# A nanobody on the sulfur carrier protein ThiS: a walk along the interface

The surface covered here is a mixed one: a helix with an acidic residue, a polar loop next to it, and the edge of a strand carrying both greasy and positively charged side chains. It belongs to ThiS, a small bacterial protein that carries sulfur for the synthesis of thiamin. The binder is a nanobody, a single antibody domain that reaches its target mainly through three loops, CDR1, CDR2 and CDR3. The structures and the effects described below are all computed; they are likely, but nobody has verified them by measurement.

Target sequence (ThiS): MRRGRRRVGAVIKIVVNGKDTEIEGFQSVFGLLDCLNINPLQVAVAINGEVLPRDSWAQTEIRAGDTLEIVRAVGGG

Starting nanobody: QVKLQQSGGGLVQPGGSLRLSCAASESDSIGIGMGWYRQAPGNQRELVATISFLGRTKYADSVKGRFTISRDNAKNTVYLQMNNLEPGDTAVYYCNLKGNGIGDDPEEYWGQGTQVTVSS

Here is the predicted structure of the unmutated complex.
Amino acid sequence: MRRGRRRVGAVIKIVVNGKDTEIEGFQSVFGLLDCLNINPLQVAVAINGEVLPRDSWAQTEIRAGDTLEIVRAVGGG
Amino acid sequence: QVKLQQSGGGLVQPGGSLRLSCAASESDSIGIGMGWYRQAPGNQRELVATISFLGRTKYADSVKGRFTISRDNAKNTVYLQMNNLEPGDTAVYYCNLKGNGIGDDPEEYWGQGTQVTVSS
């Protein structure tokens, strides 16, 4: 029985809010939020120091080594 | 504050079926994953099934092939279809909305619980 990896070639490593995180590859920012069970309507996202507008989340692919900051969106409504 | 309203449950014979429902109130909760847990007397609460907003599911080995989790995102409702029930499925079942810990608020929420009893 193998331990540590769930699938061959499907896992990448990223940093989310300062924590090392493994996710399935080929995820958009929107797909990442789903993997983390995060409601996309309640957060803002920055990747590698750059705030991403919500309209770009579906087209922005997460890559190994990316650093994300995911925070509660302020002033929402 | 999310409110989770469960319905369903009851007494059923072995081999029978039940469907549980859990509706989540609208909220500003960051967590959006939902699931079902169960607890028999004297045991720890254990995972039964989870489902993401986009429909990714996971199941405990003991229920695979017999239970199906689904969700209706328009109604903020999660369902558990339980088929071929066995006495070992007897427990209080709890709906869960998974918190994510972003910010200071632990936003994990639990339904009130419903008893499922499988006996002849």
């Amino acid at each position: 029985m193998r331990r540590g990896r769930r699938r061959v070639g499907a896992v990448i490593k990223i940093v989310v809010n300062g924590k090392d995180t493994e996710i399935e590859g080929f995820q958009s920012v929107f797909g990442l939020l789903d993997c983390l069970n995060i409601n996309p309507l309640q957060v803002a996202v920055a990747i590698n120091g750059e705030v991403l507008p919500r309209d770009s989340w579906a087209q922005t692919e997460i890559r190994a080594g990316d650093t994300l900051e995911i925070v509660r969106a302020v002033g929402g409504g | 504050q999310v409110k989770l309203q469960q319905s369903g449950g009851g007494l059923v014979q072995p081999g029978g079926s039940l469907r549980l429902s859990c509706a989540a109130s609208e909220s500003d909760s960051i967590g959006i994953g939902m699931g079902w847990y169960r607890q028999a007397p004297g045991n720890q609460r254990e995972l039964v099934a989870t489902i993401s907003f986009l429909g990714r599911t996971k199941y405990a080995d003991s229920v695979k092939g017999r239970f199906t989790i689904s969700r209706d995102n328009a109604k903020n409702t999660v369902y558990l279809q339980m088929n071929n029930l066995e006495p070992g499925d007897t427990a209080v079942y709890y709906c869960n909305l998974k918190g994510n810990g972003i910010g200071d608020d632990p936003e994990e929420y639990w339904g009130q619980g419903t008893q499922v009893t499988v006996s002849s």

Residues in both proteins are numbered straight along the chains shown, not by an antibody scheme. In the starting model, the binder's CDR1 ran along the target loop Asn37 to Asn39 through backbone hydrogen bonds from Ile30 and Ile32, while its Asp28 paired with the target's Arg72. CDR2 gathered around the target's Asp34, using Ser52, Phe53, Leu54 and Arg56. CDR3 placed Asn100 and Ile102 against the target's Ile38, and Ile102 also reached Ile70. Each mutant below was built on the running best and compared with it.

## The loop from Asn37 to Asn39 and its neighbors

The first mutant combined F53W in CDR2 with I102V and P106I in CDR3. Its predicted effect on binding to the target was downward, so the start remained the running best. Phe53 had made a backbone hydrogen bond to the target's Asp34, Ile102 had packed on Ile38 and Ile70, and Pro106 had no steady contact. The model could not place the mutant reliably, so there were no new contacts to read. Val102 is smaller than isoleucine and may have filled the greasy patch less well, but the three mutations were not separated.

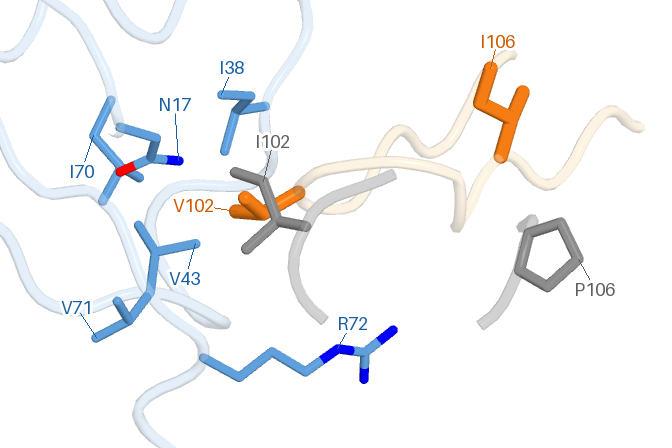
Close-up of I102V and P106I near the target's Ile38, Val43 and Ile70, with the old side chains gray, the new ones orange and the target's residues blue. Throughout, dashed lines are the polar contacts of just the one model drawn; the description keeps to bonds found in a majority of the models.

Next came I32A and G33L in CDR1, with K98E in CDR3. This mutant was predicted to gain affinity for the target, and it became the running best. Ala32 kept the backbone hydrogen bond to the target's Asn37 and still touched Ile38 and Asn39. Leu33 now packed on Asn37, which Gly33 had hardly reached, and Glu98 came just within range of the same residue. Elsewhere, Ser27 gained a backbone hydrogen bond to Gln42, and Phe53 settled on Asn39. The added side chain of Leu33 probably helped, though the credit belongs to the set.

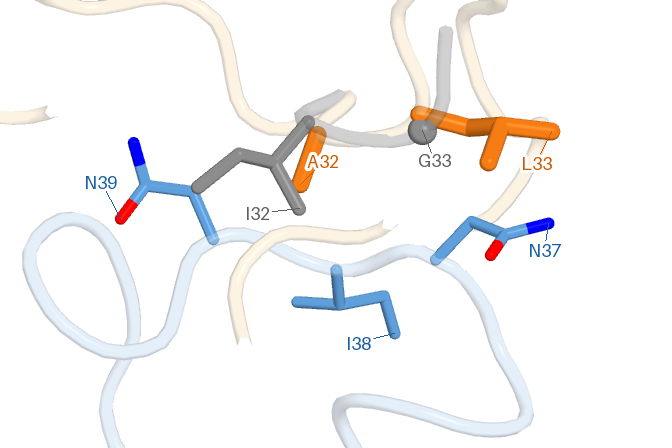
Close-up of I32A and G33L beside the target's Asn37, Ile38 and Asn39.

The following mutant carried S27I in CDR1, L54V in CDR2 and N100M in CDR3. The modeling suggested that these mutations together loosened binding severely versus the running best, which was kept. Ser27 had held Gln42 through its backbone, Leu54 had both packed on Asp34 and bonded to it through its backbone, and Asn100 had rested on Ile38. None of these contacts could be traced in the mutant, whose placement was unreliable. Trading two polar side chains for greasy ones beside a polar target loop may have been unfavorable.

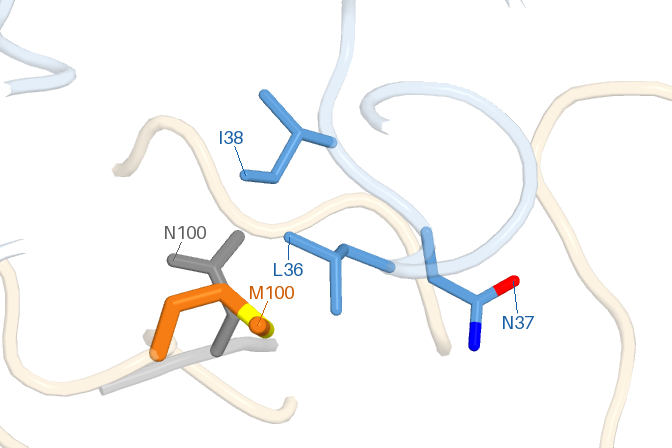
Close-up of N100M near the target's Leu36, Asn37 and Ile38.

I30D, F53Y and R56H were then tried together. The mutant showed far poorer predicted binding, and the running best stood. Before the change, Ile30 shared a backbone hydrogen bond with the target's Asn39 and packed on Val43 and Arg72. Phe53 lay on Asn39, Pro40 and Leu41, and Arg56 formed a salt bridge with Asp34. No dependable arrangement replaced them. Histidine is usually less charged than arginine, so His56 may have answered Asp34 more weakly; the other two mutations could have mattered as much.

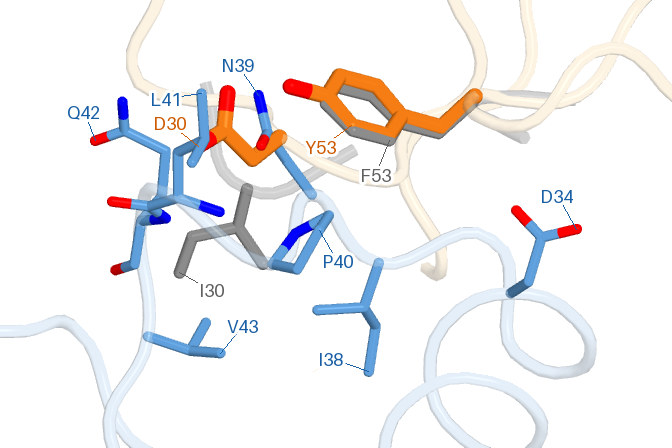
Close-up of I30D and F53Y, laid onto the earlier design's pose, near the target's Asp34, Asn39, Pro40, Leu41 and Val43.

## CDR3 and the stretch of CDR1 beside it

A single mutation, G99R in CDR3, was modeled next, and it appeared to impair binding to the target. The running best was unchanged. Neither Gly99 nor Arg99 had a steady contact with the target, so any effect was indirect. Ala32 now packed on Asn37 and Ile102 on Val43, but backbone hydrogen bonds disappeared from Ser27 to Gln42, from Asp28 to Arg72 and between Ile30 and Asn39. Those losses fit the weaker prediction, although the contacts do not show why Arg99 would cause them.

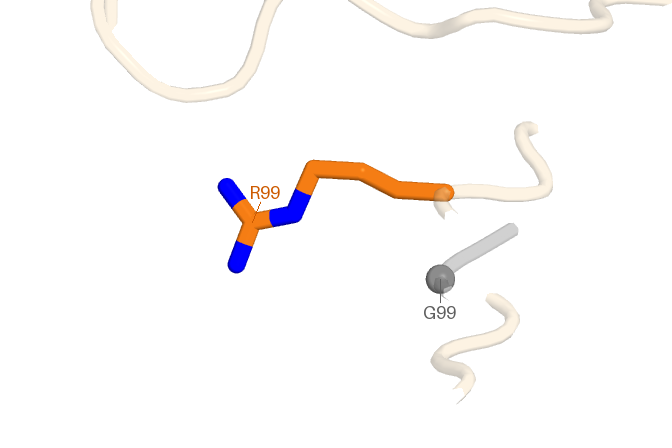
Close-up of G99R, with no target residue close enough to be drawn.

The next mutant joined A32T and L33I in CDR1 to D105G in CDR3. Predicted binding to the target went sharply downward, and the running best was retained. Ala32 had been bonded to Asn37 through its backbone and had touched Ile38 and Asn39; Leu33 had packed on Asn37; Asp105 had formed a salt bridge with the target's Arg72. The mutant had no trustworthy placement. Gly105 has no charge to offer Arg72, which is one plausible cause, but the CDR1 mutations may have contributed.

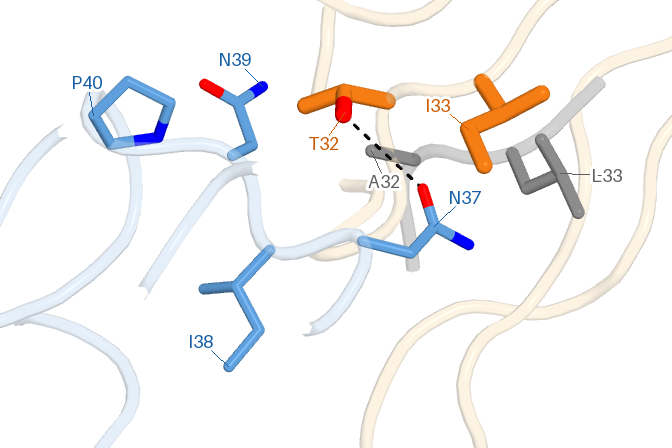
Close-up of A32T and L33I beside the target's Asn37, Ile38, Asn39 and Pro40.

D28N, A32Q and S52F came as another set, spanning CDR1 and CDR2. This mutant was expected to lose a great deal of affinity for the target, leaving the running best in place. Asp28 had used its backbone to hold Arg72, Ala32 had sat against the Asn37 to Asn39 loop, and Ser52 had hydrogen-bonded to Asp34. Their replacements could not be positioned with any confidence. Phe52 is bulky and cannot make the hydrogen bond that serine's side chain can, a likely but not isolated part of the loss.

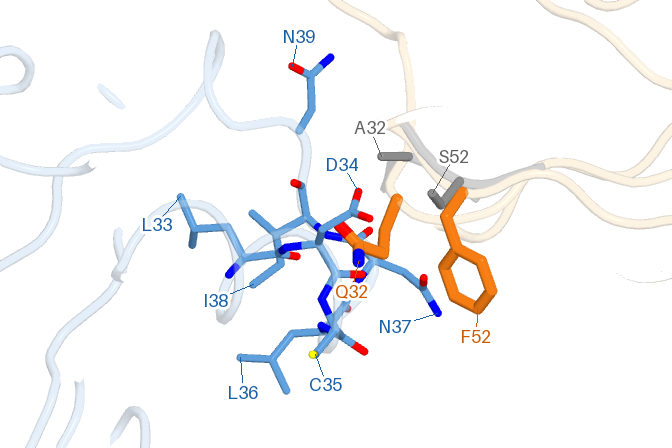
Close-up of A32Q and S52F, laid onto the earlier design's pose, near the target's Asp34, Asn37, Ile38 and Asn39.

S29A, G31L and L33E kept the focus on CDR1. According to the modeling, this mutant bound the target far more loosely than the running best, which carried on. Ser29 and Gly31 had only grazed the target, near Asn39 and its neighbors, whereas Leu33 had packed on Asn37. No settled contacts emerged for the new side chains. Glu33 replaced a greasy side chain with a charged one, which may have suited that contact poorly; the bulk of Leu31 is another candidate.

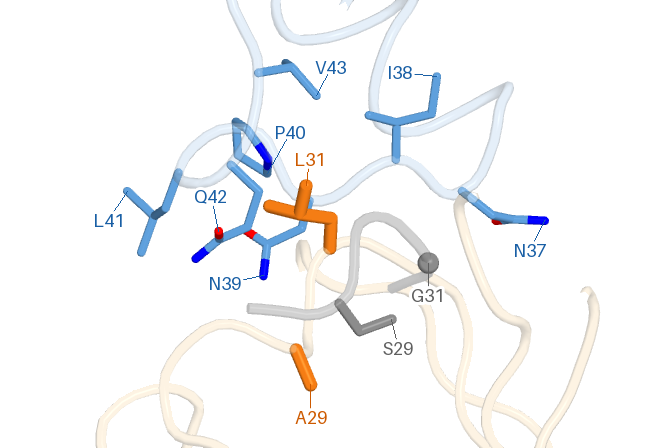
Close-up of S29A and G31L, laid onto the earlier design's pose, near the target's Asn37, Asn39, Leu41 and Gln42.

## CDR2 over Asn39, Pro40 and Leu41

F53I was tested alone. The mutant showed much poorer predicted binding, so Phe53 stayed in the running best. Phe53 had bonded to Asp34 through its backbone while its ring packed on the target's Asn39, Pro40 and Leu41. Ile53 came with no reliable set of contacts. Isoleucine is greasy too, but it lacks an aromatic ring, and that may be what this spot missed.

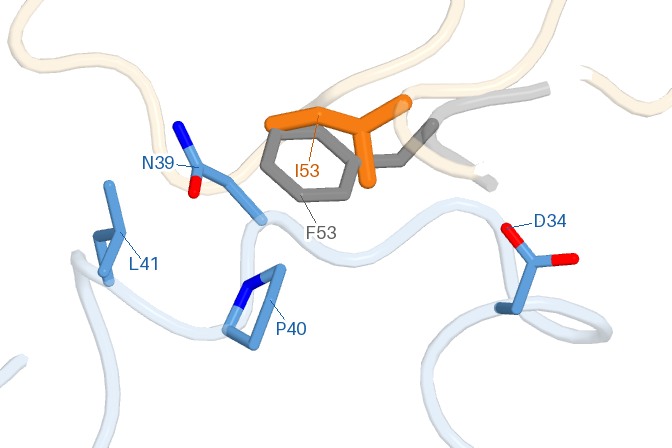
Close-up of F53I near the target's Asp34, Asn39, Pro40 and Leu41.

F53W was also modeled alone, this time in a background that already held Ala32, Leu33 and Glu98. It appeared to enhance binding to the target and became the running best. Trp53 kept the backbone hydrogen bond to Asp34 and packed on the same three residues, Asn39, Pro40 and Leu41. The list of contacts therefore does not explain the gain by itself. Tryptophan's larger aromatic surface may simply have covered those neighbors better.

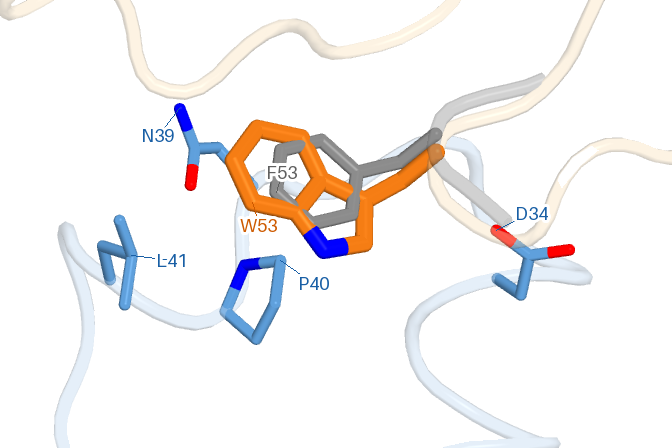
Close-up of F53W near the target's Asp34, Asn39, Pro40 and Leu41.

## The CDR3 loop and the Ser52 contact

Three CDR3 mutations followed together: G99R, G101P and D104E. Their predicted effect on binding to the target was upward, and the mutant became the running best. Arg99 came only to the fringe of Asn37, while Pro101 and Glu104 had no steady contact. Instead, the whole pose shifted. Asn100 gained a backbone hydrogen bond with Asn37, Ile102 packed on Arg72, and Ile30 packed on Asn39. In exchange, the backbone bonds from Asp28 to Arg72 and between Ile30 and Asn39 were lost, as was Ile30's contact with Val43. Proline is stiffer than glycine and may have favored a useful loop shape, but no single mutation can claim the gain.

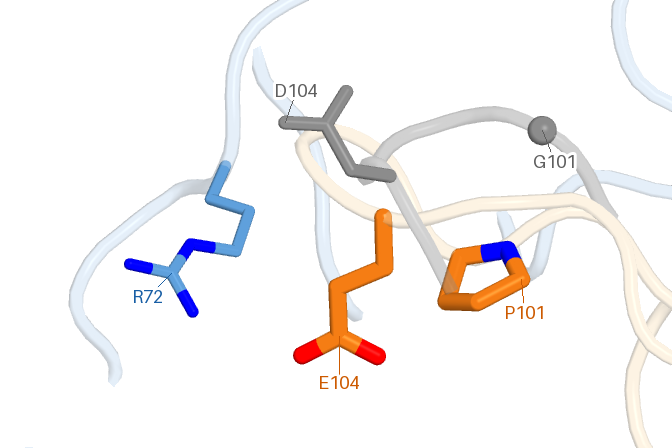
Close-up of G101P and D104E, with the old binder laid onto the new pose, near the target's Arg72.

S52L was examined alone. The mutant was predicted to lose affinity for the target by a wide margin, and the running best kept its serine. Ser52 had hydrogen-bonded to the target's Asp34; the model found no convincing position for the mutant. Leucine is larger and cannot hydrogen-bond through its side chain, a reasonable explanation for the loss.

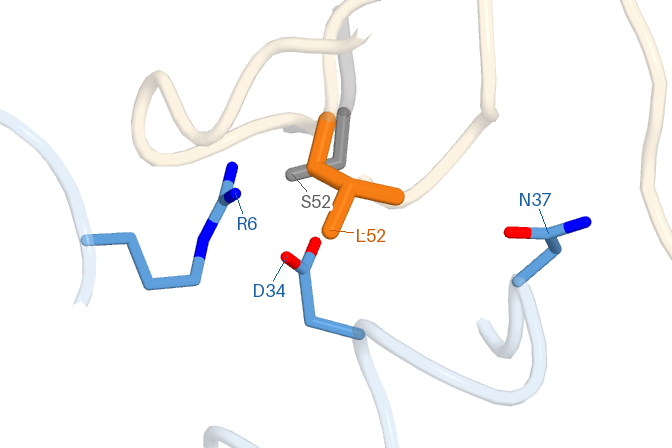
Close-up of S52L, laid onto the earlier design's pose, near the target's Arg6, Asp34 and Asn37.

E98Q, another lone mutation, removed a negative charge from CDR3. The modeled complex suggested that it left binding to the target about the same, and the running best kept Glu98. Both side chains made only marginal contact with Asn37, so the charge there seems to matter little. The model also lost a salt bridge between Arg56 and the target's Glu24 and the packing of Ile102 on Arg72; why this did not register as a loss is unclear.

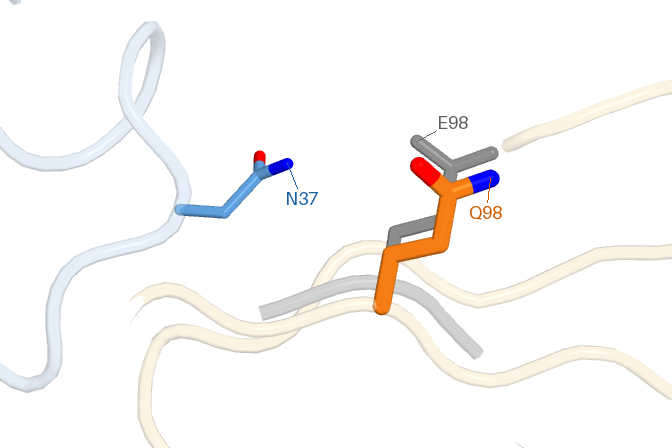
Close-up of E98Q near the target's Asn37.

## All three loops around the helix and strand

I30S, R56S and N100M touched one loop each. The mutant showed drastically poorer predicted binding, and the running best held. Ile30 had packed on the target's Asn39 and Leu41, and Asn100 had shared a backbone hydrogen bond with Asn37 while resting on Ile38. Arg56 had formed a salt bridge with Glu24, hydrogen-bonded to Gln27 and packed on Cys35 and Arg6, despite sharing Arg6's positive charge. None of this could be recovered with confidence. Ser56 is short and uncharged, so it could not replace the salt bridge, but the loss may have had several sources.

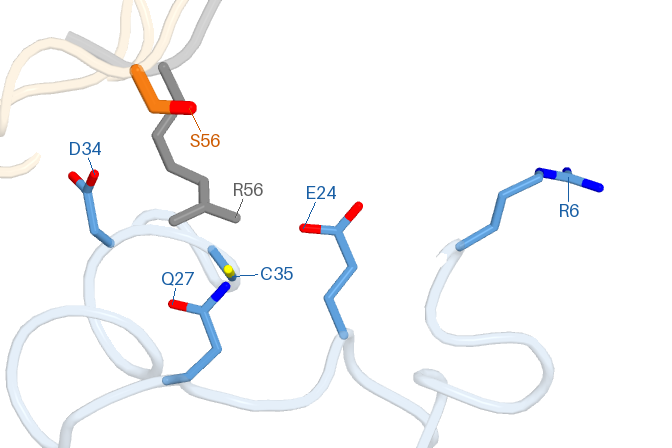
Close-up of R56S near the target's Arg6, Glu24, Gln27, Asp34 and Cys35.

L33Q, S52R and I102W were modeled as a set, and they appeared to impair binding to the target severely. The running best was not replaced. Leu33 had by now only a slight contact with Asn37, and Ser52 still hydrogen-bonded to Asp34. Ile102 packed on a broad patch of Ile38, Val43, Ile70, Val71 and Arg72. The mutant gave no clear pose. Trp102 is much larger than isoleucine and may not have fitted that patch, though Arg52 and Gln33 were changed at the same time.

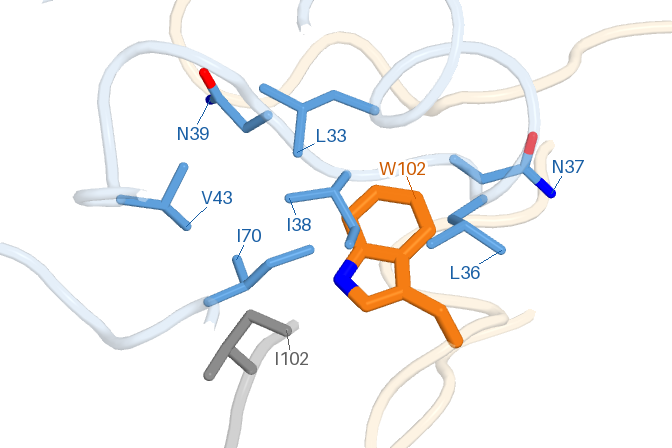
Close-up of I102W, laid onto the earlier design's pose, near the target's Ile38, Val43 and Ile70.

T57Q, N100L and I102T formed the next mutant. Predicted binding to the target moved steeply downward, with no change to the running best. Thr57 had no steady contact, Asn100 was bonded to Asn37 through its backbone and packed on Ile38, and Ile102 covered its patch of strand residues. The new contacts could not be modeled credibly. Thr102 is smaller and more polar than isoleucine, a poorer match for a greasy patch, but its share of the loss is unknown.

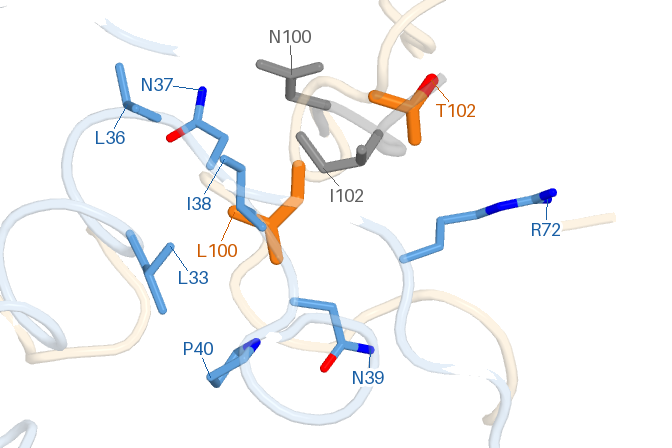
Close-up of N100L and I102T, laid onto the earlier design's pose, near the target's Asn37, Ile38 and Arg72.

S52G, L54T and N100V were combined in the mutant that followed. It was predicted to lose affinity for the target heavily, and the running best remained. Ser52 and the backbone of Leu54 had both hydrogen-bonded to Asp34, Leu54 had also packed on Phe30, and Asn100 had held Asn37 and Ile38. The mutant's pose was too uncertain to show what became of them. Gly52 has no side chain with which to reach Asp34, which may account for part of the result.

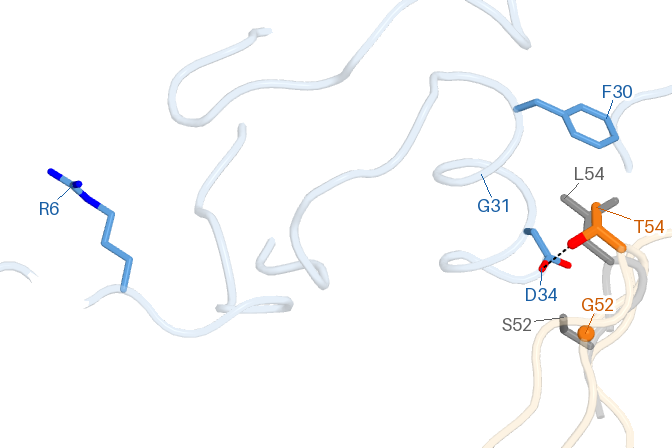
Close-up of S52G and L54T near the target's Arg6, Phe30, Gly31 and Asp34.

## The assembled interface

The overall best was the mutant that brought in G99R, G101P and D104E, on top of I32A, G33L, K98E and F53W. Its predicted binding was far better than that of the start, and confidence in its modeled interface was moderate.

Best design: QVKLQQSGGGLVQPGGSLRLSCAASESDSIGALMGWYRQAPGNQRELVATISWLGRTKYADSVKGRFTISRDNAKNTVYLQMNNLEPGDTAVYYCNLERNPIGEDPEEYWGQGTQVTVSS

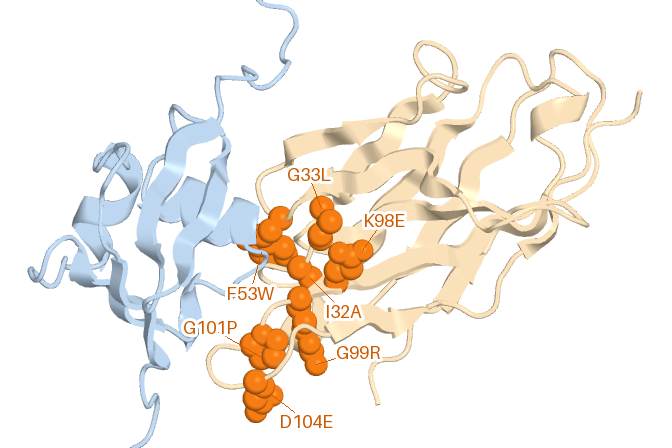
The whole complex, with the target pale blue, the binder pale orange and the side chains that differ from the start shown as orange spheres.

## What this target wants from a binder

The predictions favor a CDR2 built around the target's Asp34. Position 52 wants a small side chain that can hydrogen-bond: leucine failed there on its own, and phenylalanine, arginine and glycine failed in company. Position 53 wants a large aromatic. Tryptophan improved on phenylalanine and isoleucine did badly, each tested alone, while tyrosine was seen only within a failed set. Leucine at 54 and arginine at 56 look worth keeping, the arginine for its reach to acidic residues, but their replacements were never tested singly.

In CDR3, position 102 faces a greasy patch and seems to want isoleucine; valine, threonine and tryptophan all appeared in weaker mutants, always with other changes. Asn100 deserves similar caution, since methionine, leucine and valine each came in failing sets. Position 98 tolerated the loss of its charge. Arg99 was unfavorable alone yet part of a successful trio, so its value depends on its surroundings.

In CDR1, the predictions favor isoleucine at 30, alanine at 32 and leucine at 33, though again the evidence comes from combinations. What to avoid, on present evidence, is bulk or lost polarity at 52, loss of the aromatic ring at 53, and several simultaneous changes to residues that already hold the target.